The starting design was an antibody Fv modelled against a helix and a neighbouring strand of the bacterial hydrogenase maturation factor HypA.

Target sequence: MHEMSIAQSIVDIVEKEMASHGVEQLKAVNISVGKWAAVVPEQLAFCFSMLTADTNMAGATLSIREVPLGYTCSGCGAEFTAGEMSIVCPRCGDTHIDLTSGRELSIESIEVAD

Starting design: VH: QVQLVQSGAEVKKPGSSVKVSCKASGYTFTALDIHWVRQAPGQGLEWMGVIDPDDGPADYNQRFKGRVTITADESTSTAYMELSSLRSEDTAVYYCARENFIEMSLDYWGQGTLVTVSS VL: DIVMTQTPLSLSVTPGQPASISCRSSRSIVEIDGKALLHWYLQKPGQSPQLLIYKVSNRDIGVPDRFSGSGSGTDFTLKISRVEAEDVGVYYCSQFDDHSTTFGQGTKLEIK

Modelled complex:
Amino acid sequence: MHEMSIAQSIVDIVEKEMASHGVEQLKAVNISVGKWAAVVPEQLAFCFSMLTADTNMAGATLSIREVPLGYTCSGCGAEFTAGEMSIVCPRCGDTHIDLTSGRELSIESIEVAD
Amino acid sequence: QVQLVQSGAEVKKPGSSVKVSCKASGYTFTALDIHWVRQAPGQGLEWMGVIDPDDGPADYNQRFKGRVTITADESTSTAYMELSSLRSEDTAVYYCARENFIEMSLDYWGQGTLVTVSS
Amino acid sequence: DIVMTQTPLSLSVTPGQPASISCRSSRSIVEIDGKALLHWYLQKPGQSPQLLIYKVSNRDIGVPDRFSGSGSGTDFTLKISRVEAEDVGVYYCSQFDDHSTTFGQGTKLEIK
Repeated sequence: MHEMSIAQSIVDIVEKEMASHGVEQLKAVNISVGKWAAVVPEQLAFCFSMLTADTNMAGATLSIREVPLGYTCSGCGAEFTAGEMSIVCPRCGDTHIDLTSGRELSIESIEVAD
Repeated sequence: QVQLVQSGAEVKKPGSSVKVSCKASGYTFTALDIHWVRQAPGQGLEWMGVIDPDDGPADYNQRFKGRVTITADESTSTAYMELSSLRSEDTAVYYCARENFIEMSLDYWGQGTLVTVSS
Repeated sequence: DIVMTQTPLSLSVTPGQPASISCRSSRSIVEIDGKALLHWYLQKPGQSPQLLIYKVSNRDIGVPDRFSGSGSGTDFTLKISRVEAEDVGVYYCSQFDDHSTTFGQGTKLEIK
């Protein structure tokens, strides 16, 4: 149920943002989601639409930017990205690699009706 | 509007139990975790535990040595915290608070419930 | 168990002057997106705590820009560039780790 937890959190944050700026209609919410977060984008968008259907956010688009897994090798200092979990550095073969991106879950911006 | 409304103040004798309720509204109750935090008079905040209201695993601060039970009732959108074997040092204001899954912080708090333990 | 230590425990500030509150953890705090799960709450007199800053430096909605947070590793700071009367209360830092939260002891801010 991570998608519902995420969607509820987004709705509540955006609702506060809209209220603080006197905004009554929402066009879009732009979020970044890391690959490691294991979020199904279609399911997240569905949860968002369900939570907003009878609100002043109805019809707003949830735009999801997926962030790939990013690593830094402790052995050689290489930085690389991968579409799936990596266990070895592709440059030197070292197994001491650190995940440096791909865990993002953040609201980048909201877009309001003009 | 997200609201967490707690049950009223209670006066208890040492050795008894208290059960504080926290009724949630304005969001999907099962979507987000509920935490319990207490504050003794003149003291700071002390975390007591948390519950996932969807399927019920709770985690507890071990300082309470199994005296705390946290539950949730989906049908009434209400979380509960029960503290047993009360002592005078359990006199405190008890808060429920909701976790936001993006911030990973406590974004909405109940108004607090004063529990007084006196002989 | 992680321990969160705040200094000072009490602060008396002339209106318009800056204030700074330190929070130190006994070990490194869990990070998401390169930011520690380190938060600041304000409890105004007679009120429930309220979120002020989350993930080190992000102000909650409605928090004035005179509040700022910084830090990394085990050392974190909340700054108020110009203290106002409405800033009176007790400030708590906290860390979040695997469904649990630990608070600092609190820092009471007063106007002198």

With each chain numbered sequentially, VH CDR-H1 lay against target Met4, Ser5 and Gln8. VH CDR-H3 covered target Ser9, Ile10 and Ile13 and reached Leu105 and Ile107 on the strand. Salt bridges joined VH Arg98 to target Asp12 and VL Asp60 to target Lys16.

All structures and binding effects were computed, not measured, and may be mistaken. Each variant was made from and compared with the current lead, initially the starting design.

## Variant 1: VH 98

The swap VH p.Arg98Asn replaced the CDR-H3 arginine paired with target Asp12. Predicted affinity fell sharply, and the swap was dropped. No reliable binding geometry emerged, probably because the short, neutral asparagine could not sustain the salt bridge.

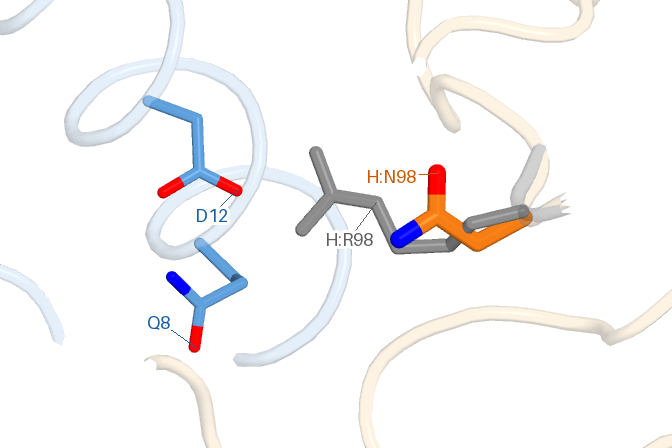
VH p.Arg98Asn overlaid on the earlier pose, with the old side chain gray, the new one orange, and target Gln8 and Asp12 blue. Each close-up shows one of several predicted models, with close polar atoms joined by dashes; the text follows the consensus of the predictions, so the two can differ.

## Variant 2: VH 32, 101 and 103

VH p.Leu32Met, p.Phe101Ser and p.Glu103Asp came together. On the target, the leucine had touched Ser5 and Gln8, the phenylalanine His2, Ser5, Ile6 and Leu105, and the glutamate Ile13. Modelled recognition deteriorated greatly, and the current lead stayed. The variant could not be placed with confidence. Loss of the phenylalanine's nonpolar surface was one plausible cause.

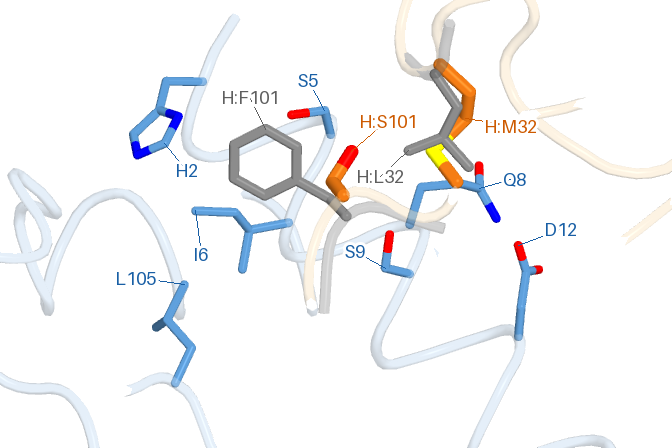
VH p.Phe101Ser and p.Leu32Met with target His2, Ser5, Ile6, Gln8 and Leu105.

## Variant 3: VH 32, 54 and 108

VH p.Leu32Val, p.Asp54Val and p.Tyr108Ser altered the leucine against target Ser5 and Gln8, an aspartate grazing target Met1, and a tyrosine against target Lys16. The predicted effect was much weaker binding, and none was kept. The resulting contacts were uncertain, although shorter side chains at VH 32 and 108 may have loosened the packing.

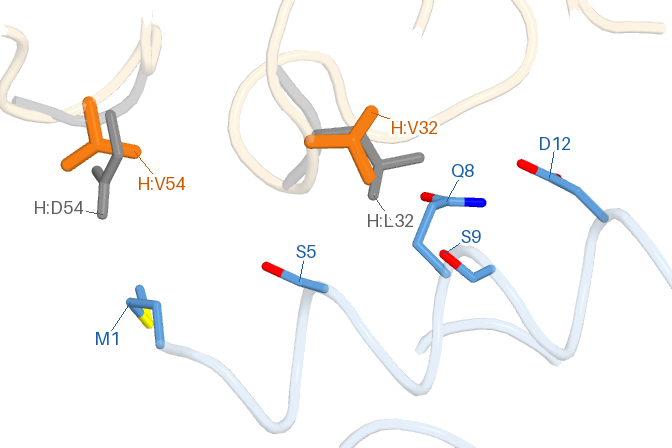
VH p.Leu32Val and p.Asp54Val overlaid on the earlier pose, with target Met1, Ser5 and Gln8.

## Variant 4: VH 100

VH p.Asn100His changed a CDR-H3 residue resting on target Ser9. The computed verdict was a large loss, and asparagine stayed. No dependable model of the complex resulted; the imidazole ring may have been too bulky so near the helix.

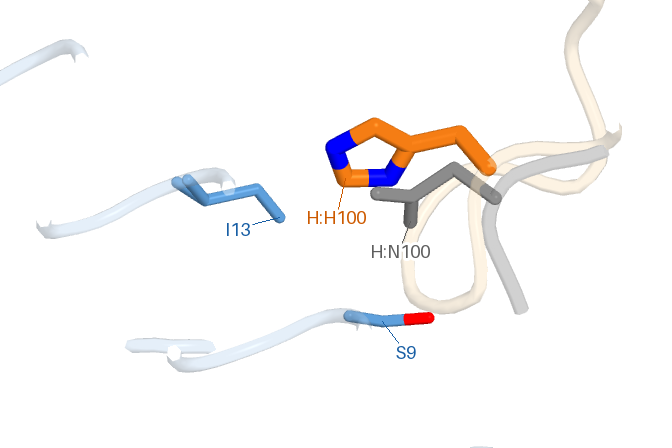
VH p.Asn100His overlaid on the earlier pose, with target Ser9 and Ile13.

## Variant 5: VH 101

VH p.Phe101Met removed the ring lying against target His2, Ser5, Ile6 and Leu105. Predicted affinity increased, and this variant became the current lead. Methionine kept the contact with target Ser5 and a backbone hydrogen bond to target Ser9, while VH Ile102 lost target Ile107. The reduced contacts did not explain the gain, though a flexible, still nonpolar chain may have fitted with less strain.

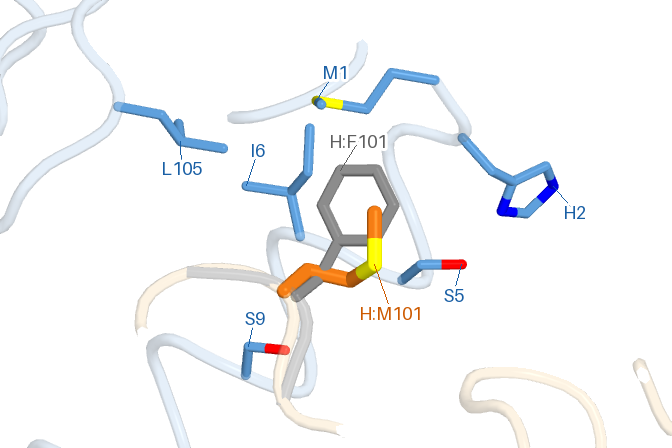
VH p.Phe101Met with target His2, Ser5, Ile6, Ser9 and Leu105.

## Variant 6: VH 57 and 99, VL 29 and 32

VH p.Pro57Asp and p.Glu99Leu accompanied VL p.Ile29Leu and p.Ile32Val. VL Ile32 had brushed target Arg103, and the others had no lasting target contact. Binding was predicted to be better, and all four swaps entered the current lead. None of the new residues engaged the target steadily, so the contacts left the gain unexplained.

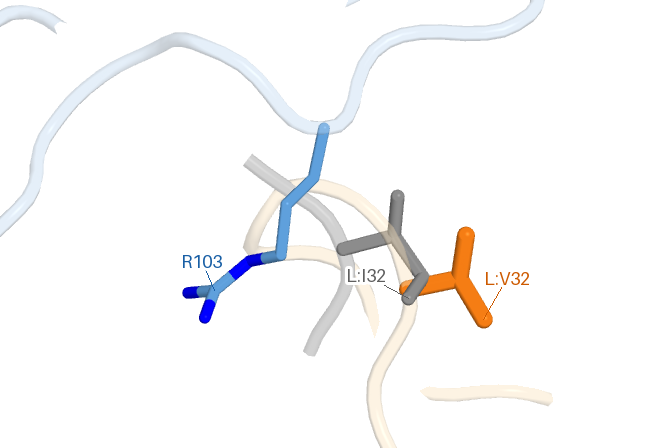
VL p.Ile32Val with target Arg103.

## Variant 7: VH 98, 102 and 108

VH p.Arg98Gly, p.Ile102Val and p.Tyr108Ile were combined. On the target, the arginine had paired with Asp12, the isoleucine had met Ser9, Ile10, Ile13 and Leu105, and the tyrosine Lys16. Expected affinity fell steeply, and the set was discarded. The binding mode became uncertain. As in variant 1, the missing salt bridge was a likely contributor.

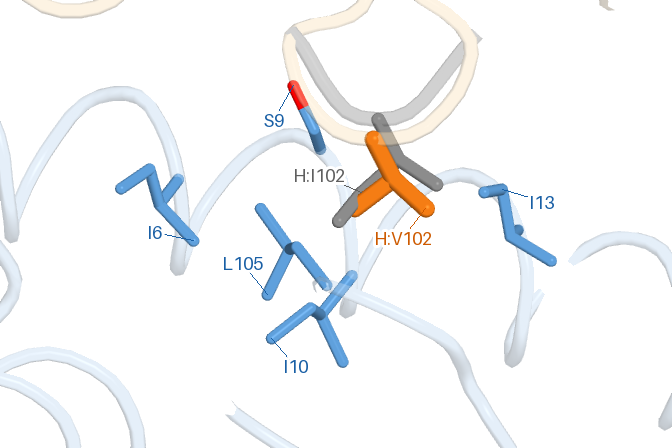
VH p.Ile102Val with target Ser9, Ile10, Ile13 and Leu105.

## Variant 8: VL 60

VL p.Asp60Glu lengthened the CDR-L2 partner of target Lys16. Modelled recognition continued essentially unaltered, and the current lead kept aspartate. Glutamate formed the same salt bridge, suggesting that the flexible lysine could accommodate either length.

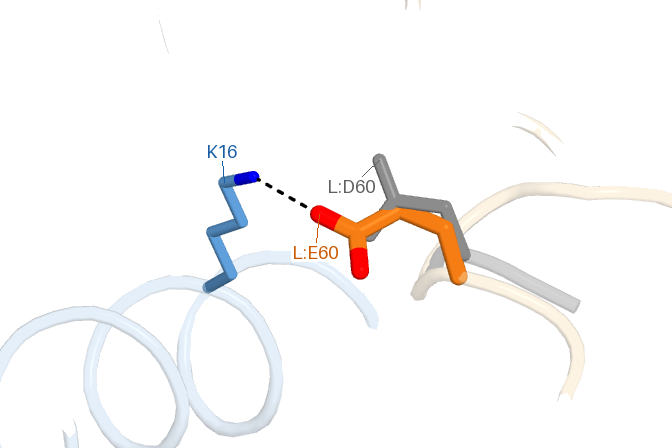
VL p.Asp60Glu with target Lys16.

## Variant 9: VL 98

VL p.Asp98Glu changed a CDR-L3 residue without persistent target contact. Predicted binding became neither clearly stronger nor weaker, and the swap was not retained. Glutamate also stayed clear of the target, presumably leaving its extra methylene little to affect.

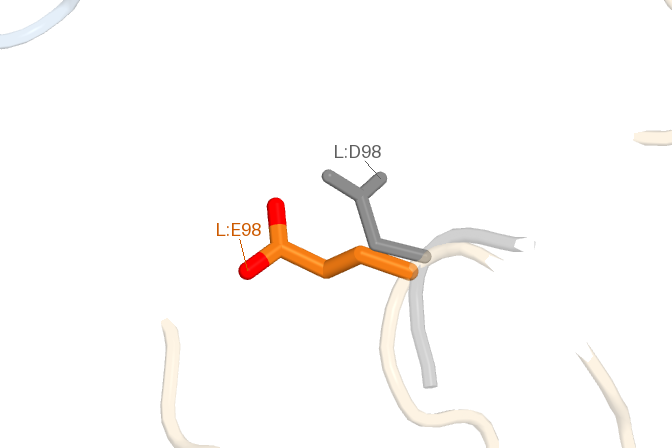
VL p.Asp98Glu, with no target residue near enough to show.

## Variant 10: VH 31 and 54, VL 60 and 61

VH p.Ala31Ile and p.Asp54Pro joined VL p.Asp60Phe and p.Ile61Gly. In VH, the alanine had met target Ser5 and Gln8, and the aspartate had grazed target Met1. In VL, the aspartate had paired with target Lys16, and the isoleucine had touched target Ile13, Lys16 and Glu17.

The computed verdict was a heavy loss, and the current lead stood. No convincing arrangement was found. Losing both charge pairing and packing around target Lys16 could have been responsible, as could crowding at VH 31.

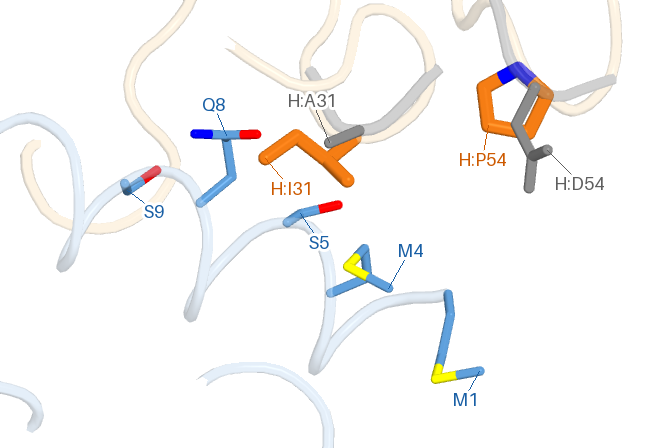
VH p.Ala31Ile and p.Asp54Pro overlaid on the earlier pose, with target Met1, Met4, Ser5 and Gln8.

## Variant 11: VH 102, 103 and 105

VH p.Ile102Tyr, p.Glu103Phe and p.Ser105Ala all lay in CDR-H3. The isoleucine had contacted target Ser9, Ile10, Ile13 and Leu105, and the glutamate target Ile13; the serine had no steady target partner. Predicted affinity increased, and all three were carried into the current lead.

Tyrosine lay against target Ile13, Leu105, Ser106 and Ile107 and hydrogen-bonded to the backbone of Ile107. Phenylalanine rested on target Ile13, while alanine made no lasting contact. Fuller engagement of the strand and a nonpolar neighbour for Ile13 may both have helped, but no swap was tested alone.

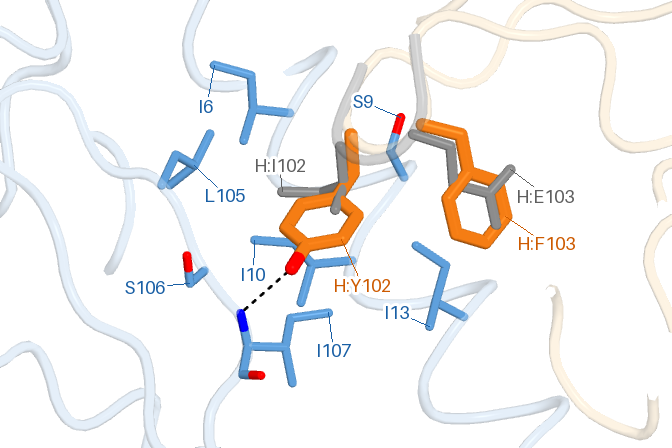
VH p.Ile102Tyr and p.Glu103Phe with target Ile13, Leu105, Ser106 and Ile107.

## Variant 12: VH 32

VH p.Leu32Val, now by itself, shortened the residue against target Ser5 and Gln8. Binding was predicted to be far poorer, and leucine stayed. Valine reached Gln8 but not Ser5. Target Asp12 also lost its contact with framework VH Val2 and lay near the like-charged VH Asp107, suggesting that leucine had helped to seat the helix.

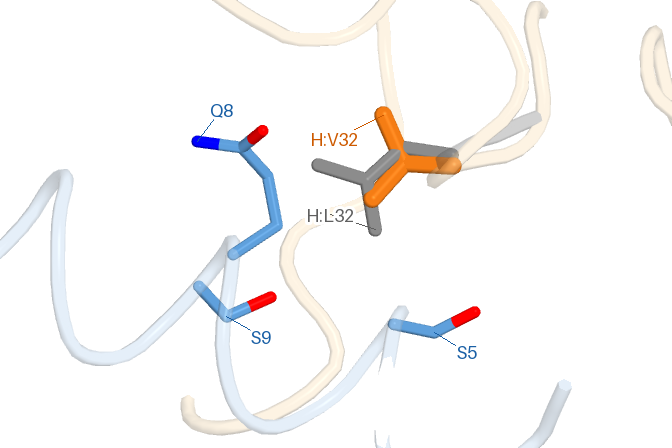
VH p.Leu32Val with target Ser5, Gln8 and Ser9.

## Variant 13: VH 103

VH p.Phe103Trp enlarged the ring on target Ile13. Computed affinity fell sharply, and phenylalanine was retained. Tryptophan still touched Ile13, but VH Val2 parted from target Asp12. The larger ring may have shifted the fit, though these contacts hardly accounted for so large a loss.

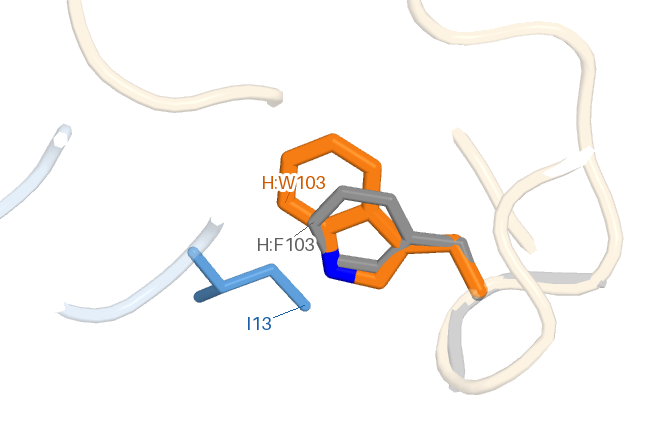
VH p.Phe103Trp with target Ile13.

## Variant 14: VH 27, 31 and 54, VL 60

VH p.Tyr27Trp, p.Ala31Arg and p.Asp54Thr came with VL p.Asp60Thr. On the target, the tyrosine had touched Gln8, the alanine Ser5 and Gln8, the VH aspartate Met1 (faintly), and the VL aspartate Lys16. The expected effect was weaker binding, and none was adopted.

Tryptophan kept target Gln8 and arginine added target Met4, but neither threonine held a contact, and VH Thr28 lost its backbone hydrogen bond to Gln8. Losing that bond and the Lys16 salt bridge probably outweighed the added packing.

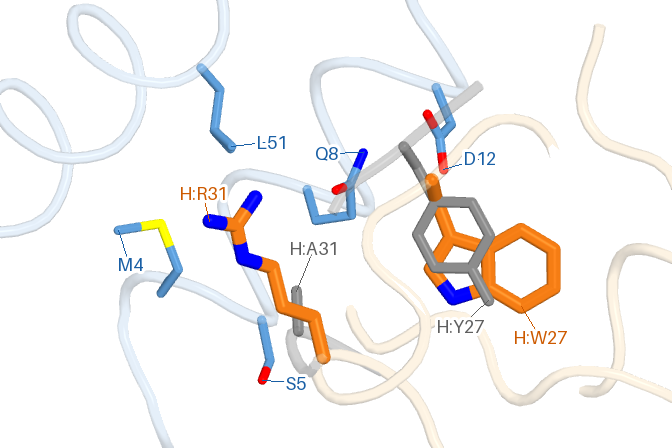
VH p.Ala31Arg and p.Tyr27Trp with target Met4, Ser5, Gln8 and Asp12.

## Variant 15: VH 31 and 108, VL 60

VH p.Ala31Thr and p.Tyr108Ile were combined with VL p.Asp60Trp. The alanine had met target Ser5 and Gln8, while the tyrosine only skimmed target Lys16, the aspartate's partner. Modelled binding was much poorer, and the current lead held. The new contacts could not be established. Tryptophan could not replace the salt bridge, a plausible cause that this variant did not isolate.

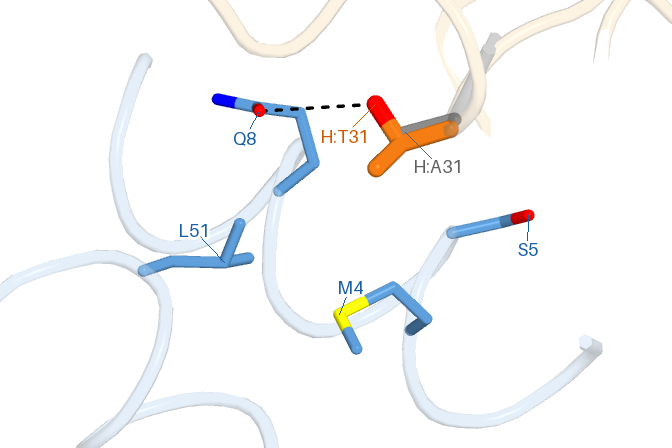
VH p.Ala31Thr with target Met4, Ser5, Gln8 and Leu51.

## The resulting design

The best design overall came from variant 11 and included the swaps of variants 5 and 6. It was predicted to bind far better than the starting design, with a confidently modelled interface.

Final design: VH: QVQLVQSGAEVKKPGSSVKVSCKASGYTFTALDIHWVRQAPGQGLEWMGVIDPDDGDADYNQRFKGRVTITADESTSTAYMELSSLRSEDTAVYYCARLNMYFMALDYWGQGTLVTVSS VL: DIVMTQTPLSLSVTPGQPASISCRSSRSLVEVDGKALLHWYLQKPGQSPQLLIYKVSNRDIGVPDRFSGSGSGTDFTLKISRVEAEDVGVYYCSQFDDHSTTFGQGTKLEIK

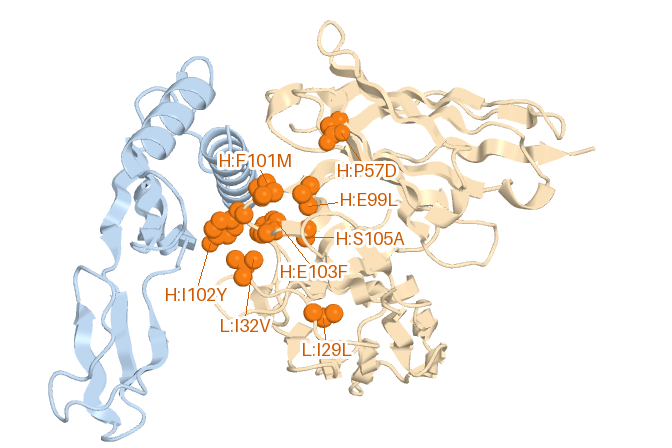
The whole final complex, with the target pale blue, the binder pale orange, and side chains differing from the start as orange spheres.

The predictions favored a binder that matched the helix's charges: arginine at VH 98 for target Asp12, and aspartate or glutamate at VL 60 for target Lys16, beside the nonpolar VL Ile61. Near target Ser5, Gln8 and Ser9, they favored leucine at VH 32, a compact asparagine at VH 100 and a flexible methionine at VH 101, with backbone hydrogen bonds from VH Thr28 and Ala31. VH Tyr102 reaching the strand backbone and VH Phe103 covering target Ile13 were favored as part of a set.

Shortening VH 32 to valine, enlarging VH 100 to histidine or VH 103 to tryptophan, and removing the charge at VH 98 were all disfavored. Every variant lacking the acid at VL 60 was also predicted to bind more weakly, although each carried other swaps.